# A minibinder at the surface of an anti-sigma factor antagonist

A phenylalanine, set in a loop near several acidic side chains, is the most distinctive residue of this site on the anti-sigma factor antagonist from Streptacidiphilus. Beside it lie helices bearing aliphatic residues and arginines. All structures here are models, and every effect on binding is a prediction drawn from them.

Target sequence: MPAFLRPGDRTTGSYAPRSARPVAAPAAHVCCTHFLVRTDVLDDAVVLRLSGELDRAAVPCLLHAVERALVRGRHRLVLDMEALRFCDAGGVGGLITARRAAEAVAVRMFVARPSRLLRRLLSLCRVSACFPTLP

Starting binder, 94 residues: MDEIEELLEEFREFMDSIKDEKSGNAEETFEKIMEMYDFFQERFEEYARRNGLPNPRLRLILIPDEDDDVLYVILVARFGGKRKVVTAPLKIRR

Here is the predicted structure of the unmutated complex.
Amino acid sequence: MPAFLRPGDRTTGSYAPRSARPVAAPAAHVCCTHFLVRTDVLDDAVVLRLSGELDRAAVPCLLHAVERALVRGRHRLVLDMEALRFCDAGGVGGLITARRAAEAVAVRMFVARPSRLLRRLLSLCRVSACFPTLP
Amino acid sequence: MDEIEELLEEFREFMDSIKDEKSGNAEETFEKIMEMYDFFQERFEEYARRNGLPNPRLRLILIPDEDDDVLYVILVARFGGKRKVVTAPLKIRR
Repeated sequence: MPAFLRPGDRTTGSYAPRSARPVAAPAAHVCCTHFLVRTDVLDDAVVLRLSGELDRAAVPCLLHAVERALVRGRHRLVLDMEALRFCDAGGVGGLITARRAAEAVAVRMFVARPSRLLRRLLSLCRVSACFPTLP
Repeated sequence: MDEIEELLEEFREFMDSIKDEKSGNAEETFEKIMEMYDFFQERFEEYARRNGLPNPRLRLILIPDEDDDVLYVILVARFGGKRKVVTAPLKIRR
């Protein structure tokens, strides 16, 4: 399992990068250097904060984070896109796959703060009804 | 002809073949584009592997025009320090 995240690890001790978690330099396909997901677990939702560029190469990273979020036992999954700077057709495909994965376990997926361009793209591809936006 | 240039031309020809599809809906057209993109992605990655090109990247960018009447489909291929771009318009049926 590639490690792309670097959550603050307070463990002091030997040097090894694993004192800050098993964080190796990102591998090409699993920890893309251009896309990052930060997870916040709330009482009623899991929020995945997306940043960087969501393209086909980033989709495995997105889906890994989604899978981990879906086992947290919350009824809502929120993809927060305020820091997402780019999304292409491959990224949209990944979002559709994420929605289907959530649907399969009765978790409702929402999109928060998509760019104007992404919102228009989702609407034109007839996927907007599957990505309700949080107020 | 260079194998990459042939791939890009095939993409252009595919887009031209669907640009005036009168009976299709946007969802079906998007699915056709994604299937074609997956096919080109596999060929592009194999080409890069055979030629020892690190970090190949093929992106498919979709940009609607101001009135949402045209969707610009942009294929961007990066390989071996080079970049090639092909743009094709697609009329959006409402």

The binder meets the target mainly through its second helix, its first strand and the loop that follows. Each round alters the working design, the best so far, and is judged against it.

## Round 1: D38E, I61M and D68E

The D38E, I61M, D68E variant shows poorer predicted binding. Binder Glu38 keeps the salt bridge to target Arg56, and Met61 still rests on target Phe86. Glu68, however, only grazes target Arg120, where Asp68 forms a salt bridge, and binder Leu60 loses its backbone hydrogen bond to target Asp88. These losses may outweigh new salt bridges elsewhere, but no single substitution can be blamed.

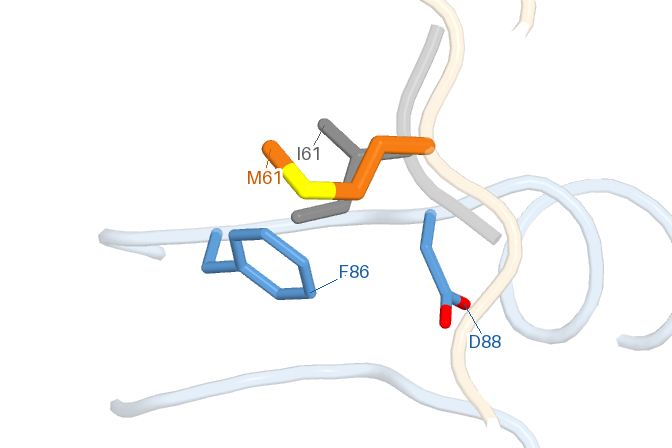
I61M beside target Phe86 and Asp88, with the old side chain gray, the new one orange and target residues blue. Throughout, dashed lines are the polar contacts of just the one model drawn; the description keeps to bonds found in a majority of the models.

## Round 2: E27R

With E27R, modelled affinity holds about steady. In the binder's second helix, Glu27 hardly reaches target Arg126. Arginine packs against it but also brings positive charge near target Arg100, and the two effects may cancel. Glu27 stays.

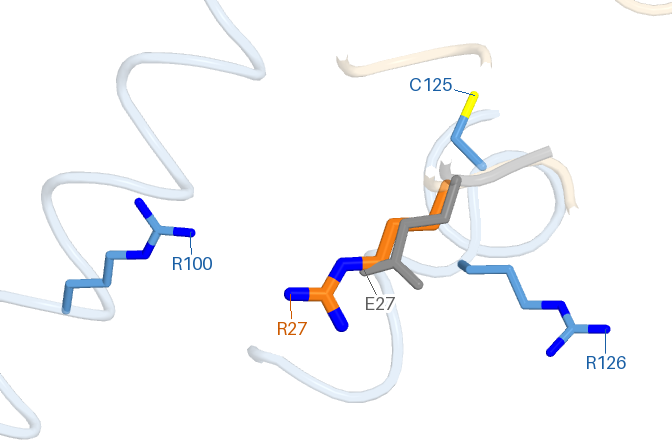
E27R with target Arg100, Cys125 and Arg126.

## Round 3: V85S and V86S

For V85S with V86S, the prediction is enhanced binding. Both positions lie in the binder's third strand, and neither makes steady contact with the target as valine or as serine. The contacts therefore do not explain the gain. Both serines enter the working design.

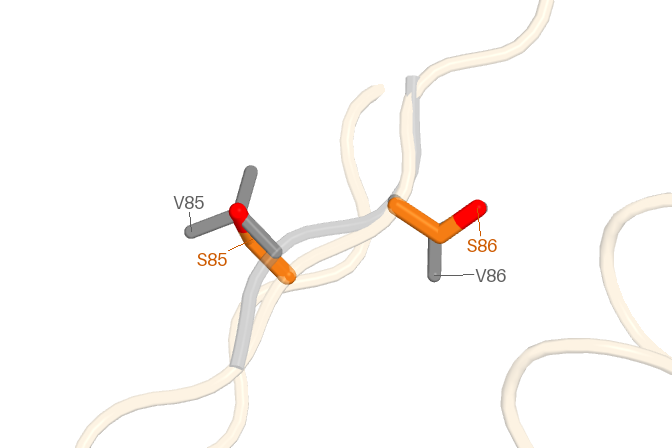
V85S and V86S, with the old binder laid onto the new pose and no target residue near enough to draw.

## Round 4: R57L, R59L and I61V

Together, R57L, R59L and I61V are expected to weaken the complex greatly. In the working design's first strand, Arg57 pairs with target Asp55, Arg59 pairs with target Glu53 and Asp55, and both Arg59 and Ile61 lie against target Phe86. The variant cannot be placed on the target with confidence, so its contacts are unknown. Removing the charges that complement this acidic patch is a plausible cause, though the shorter Val61 may contribute.

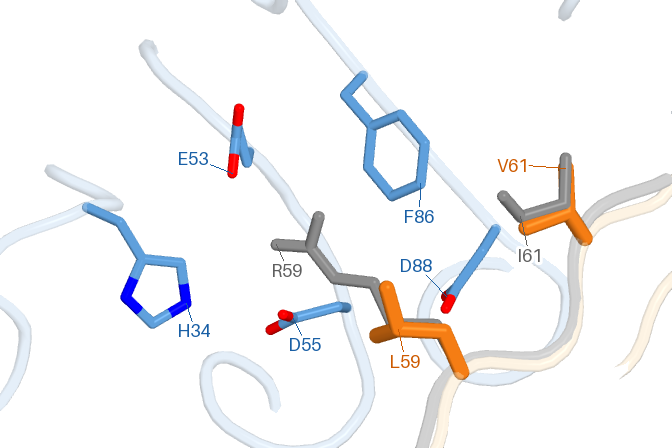
R59L and I61V, laid onto the earlier design's pose, with target His34, Glu53, Asp55, Phe86 and Asp88.

## Round 5: F30Y

F30Y makes predicted binding weaker. Phe30, in the binder's second helix, covers target Val92, Ile96 and Cys125. Tyrosine gives up Cys125 but adds packing and hydrogen bonds at target Ala89 and Gly93, the bonds going to their backbone. Burying a hydroxyl on this largely nonpolar surface may cost more than those bonds return. Phe30 is kept.

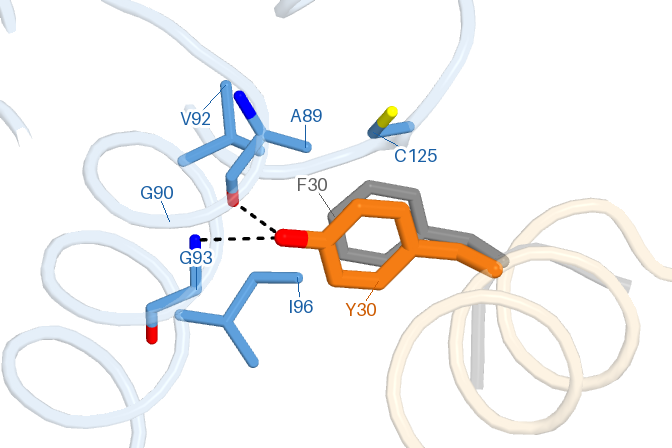
F30Y with target Ala89, Gly90, Val92, Gly93, Ile96 and Cys125.

## Round 6: E31F, D38H and D65E

Set against the working design, the E31F, D38H, D65E variant is a weaker binder in the model. Binder Phe31 merely brushes target Arg100, where Glu31 has no steady contact. His38 gives up the salt bridge to target Arg56, and Glu65 lacks the backbone hydrogen bond that links Asp65 to target Arg120. Either lost polar contact could account for the decline.

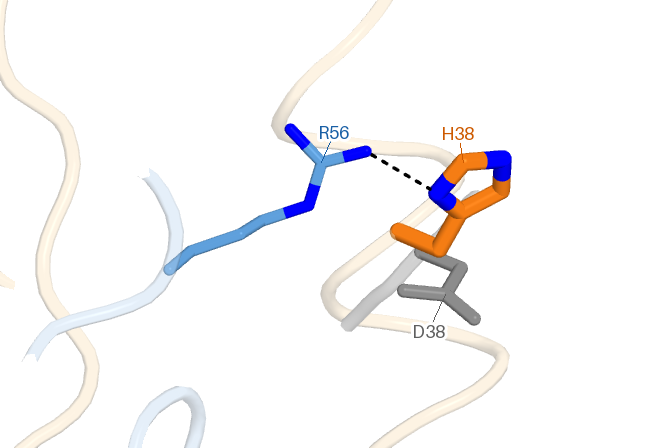
D38H beside target Arg56.

## Round 7: E27Q and R57E

The E27Q, R57E variant shows poorer computed binding. Binder Gln27 trades a marginal contact with target Cys125 for packing on Ser128. At binder position 57, a salt bridge to target Asp55 gives way to two negative charges close together, and Leu60 loses its hydrogen bond to target Asp88. Repulsion is the likelier cause, although the substitutions are not tested apart.

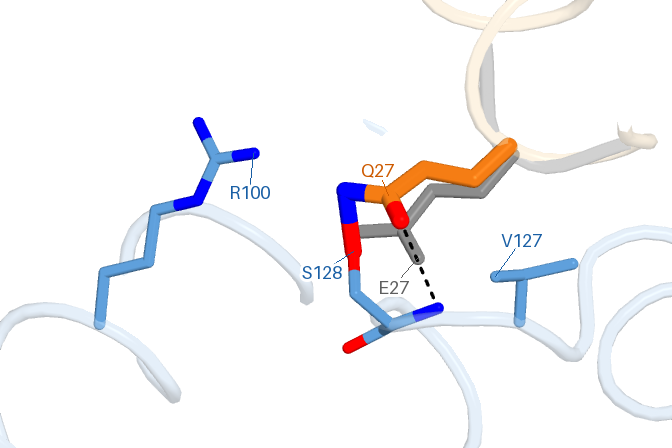
E27Q, with the old binder laid onto the new pose, near target Arg100, Val127 and Ser128.

## Round 8: A26P

When the binder carries A26P, its predicted affinity is about the same. Ala26, in the second helix, scarcely meets target Leu124 and Arg126, while proline packs against Arg126. So peripheral a contact seems to add little, and the alanine stays.

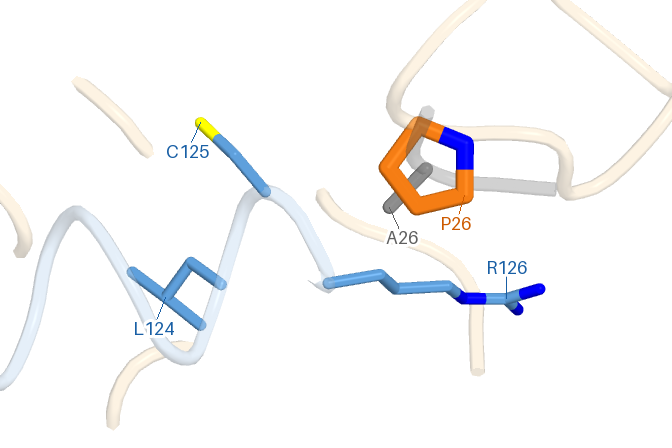
A26P with target Leu124, Cys125 and Arg126.

## Round 9: Y37F

For Y37F, the prediction is essentially no change in binding. Either ring, projecting from the binder's second helix, lies against target Arg56. Aromatic faces suit arginine's flat guanidinium group, and the hydroxyl appears dispensable at this stage. The working design retains Tyr37.

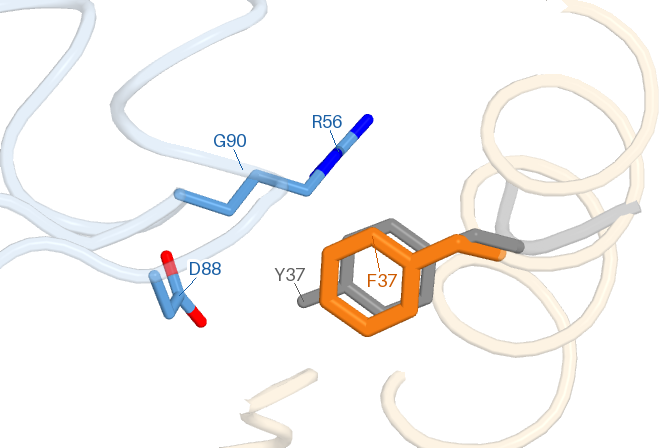
Y37F with target Arg56, Asp88 and Gly90.

## Round 10: L60N

L60N is expected to weaken the complex. Leu60, in the binder's first strand, packs on target Ala89 and hydrogen-bonds through its backbone to target Asp88 and Ala89. Asparagine touches both and bonds to the Ala89 backbone, but the original bonding pattern is lost. Binder Arg57 and Arg59 also lose contacts with target Asp55, despite gains along the second helix. A polar side chain here may unsettle the strand.

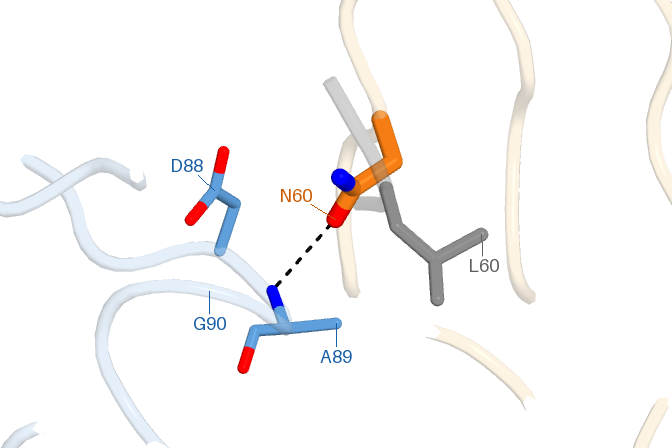
L60N with target Asp88, Ala89 and Gly90.

## Round 11: P64K

P64K makes modelled binding much weaker. Pro64 ends the binder's first strand, nestled among target Leu117, Arg120, Leu121 and Leu124. Lysine keeps only Leu124, and neighbouring binder Asp65 loses its backbone hydrogen bond to Arg120. A compact, rigid ring probably fits this leucine-lined patch better than a flexible, charged chain. A new salt bridge from binder Glu66 to target Arg120 does not compensate.

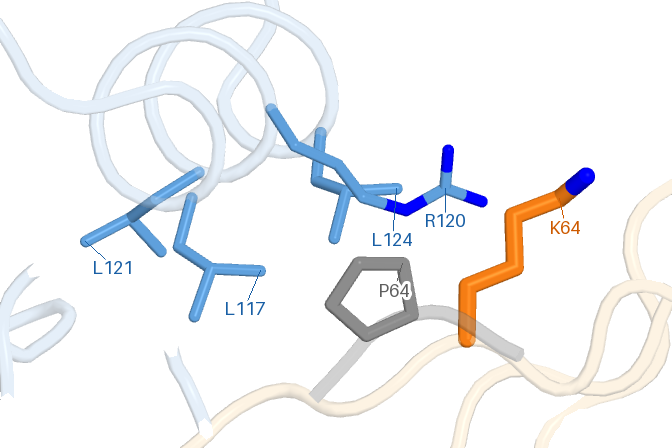
P64K among target Leu117, Arg120, Leu121 and Leu124.

## Round 12: L71A

Compared with the working design, the L71A variant is predicted to be a far weaker binder. Leu71, in the binder's second strand, only skims target Leu121, and alanine only skims Leu124. Binder Asp68 loses its salt bridge to target Arg120, and binder Arg94 approaches the like charge of target Arg126. The direct contacts hardly explain so large an effect, so leucine may instead brace the adjacent loop.

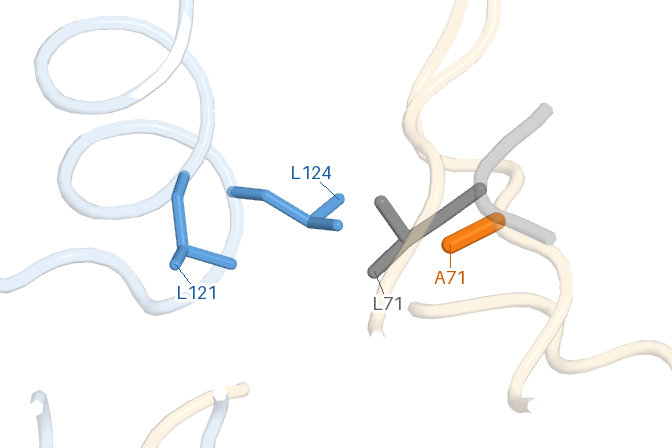
L71A with target Leu121 and Leu124.

## Round 13: F30L and D68N

The F30L, D68N variant shows poorer predicted binding. Binder Leu30 falls short of the packing that phenylalanine makes on target Val92, Ile96 and Cys125. Neutral Asn68 loses both the salt bridge to target Arg120 and the contact with Leu124, while binder Asp65 loses its hydrogen bond to Arg120. Either substitution could be responsible.

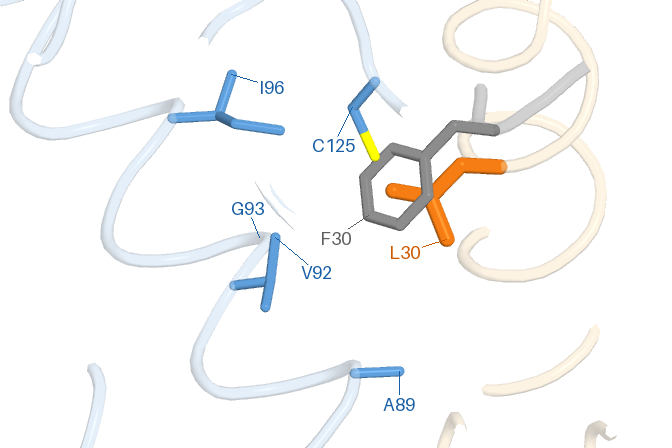
F30L with target Ala89, Val92, Gly93, Ile96 and Cys125.

## Round 14: R59F, L71W and R93T

With R59F, L71W and R93T, computed affinity falls. Binder Phe59 still packs on target Asp55 and Phe86 but cannot form salt bridges to Glu53 and Asp55. Trp71 spreads over target Arg120, Leu121 and Leu124, perhaps crowding binder Pro64, which leaves both leucines. Thr93 drops a faint contact with target Arg126. The individual effects cannot be separated.

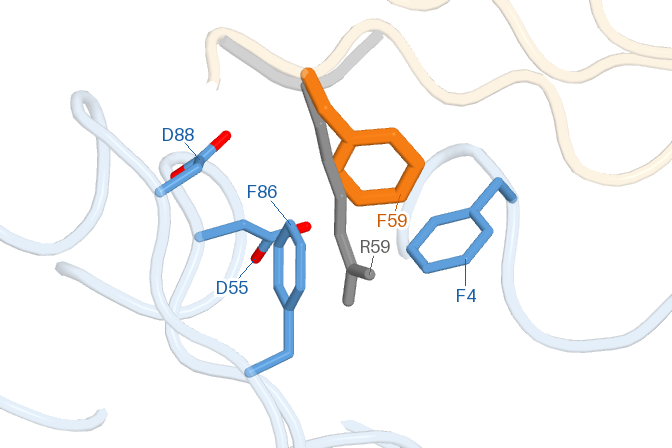
R59F, with the old binder laid onto the new pose, near target Phe4, Asp55, Phe86 and Asp88.

## Round 15: L60I

For L60I, the prediction is enhanced binding. Like leucine, binder Ile60 packs on target Ala89 and keeps the backbone hydrogen bonds to Asp88 and Ala89. Nearby, binder Met34 gains contact with target Gly90, and binder Tyr37 now packs on and hydrogen-bonds to target Asp88. Isoleucine is nonpolar, unlike asparagine, and its beta branch favors strands, which may help both strand and helix settle. It joins the working design.

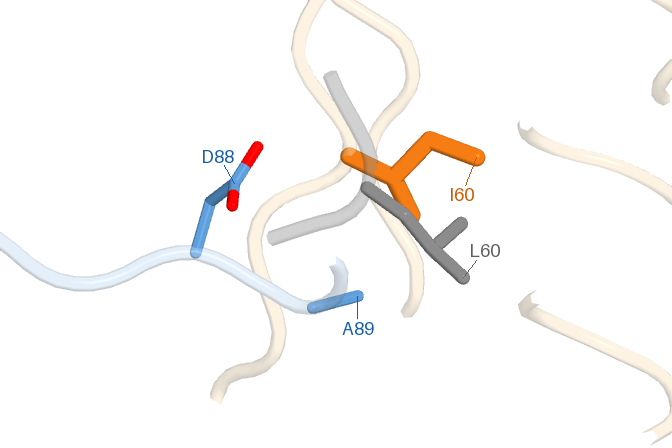
L60I with target Asp88 and Ala89.

## Round 16: E5D, F30M and M34N

Together, E5D, F30M and M34N are expected to strengthen the complex. Position 5, in the binder's first helix, has no steady target contact before or after. Where Phe30 lies on target Val92 and Cys125, flexible Met30 covers Ala89, Val92 and Ile96. Met34 packs on target Gly90, whereas Asn34 packs on target Arg56 and hydrogen-bonds to it and to the Ala89 backbone. The helix substitutions at 30 and 34 are the likelier contributors, but neither is isolated. All three are kept.

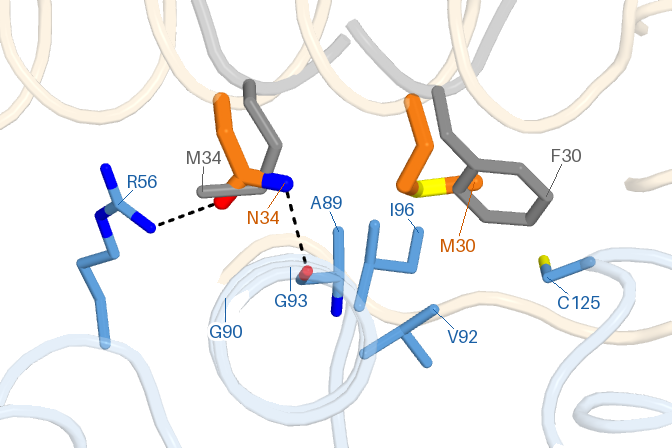
F30M and M34N with target Arg56, Ala89, Gly90, Val92, Gly93, Ile96 and Cys125.

## The final design

The best design carries E5D, F30M, M34N, L60I, V85S and V86S. It is predicted to bind far better than the starting binder, with a confidently modelled interface.

Final sequence: MDEIDELLEEFREFMDSIKDEKSGNAEETMEKINEMYDFFQERFEEYARRNGLPNPRLRIILIPDEDDDVLYVILVARFGGKRKSSTAPLKIRR

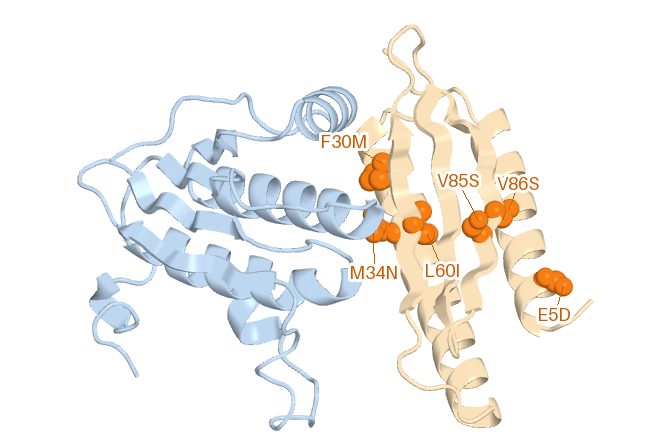
The final complex, with the target pale blue, the binder pale orange and the side chains that differ from the start as orange spheres.

## What this target wants

The predictions favor a binder strand that supplies Arg59 to target Glu53 and Asp55, a nonpolar Ile61 to target Phe86, and Leu62 to target Ala89 and Leu121. Between them, isoleucine is preferred at binder position 60, whose backbone bonds to target Asp88 and Ala89. Compact Pro64 suits target Leu117 and Arg120, supported by the Asp65 backbone and a medium-sized nonpolar Leu71.

On the binder's second helix, they favor Asn34, an aromatic residue at 37 and Asp38 around target Arg56, with Met30 reaching across target Ala89, Val92 and Ile96. Binder Glu27 and Glu31 pair with target Arg100 in the final model, though position 27 tolerates arginine earlier. The serines at binder positions 85 and 86 are favored for reasons the contacts leave open.

The clearest changes to avoid in the binder are lysine at 64, alanine at 71, asparagine at 60 and tyrosine at 30. On the less certain evidence of combined substitutions, the predictions also disfavor removing the positive charges at 57 and 59 or replacing the aspartates at 38, 65 and 68.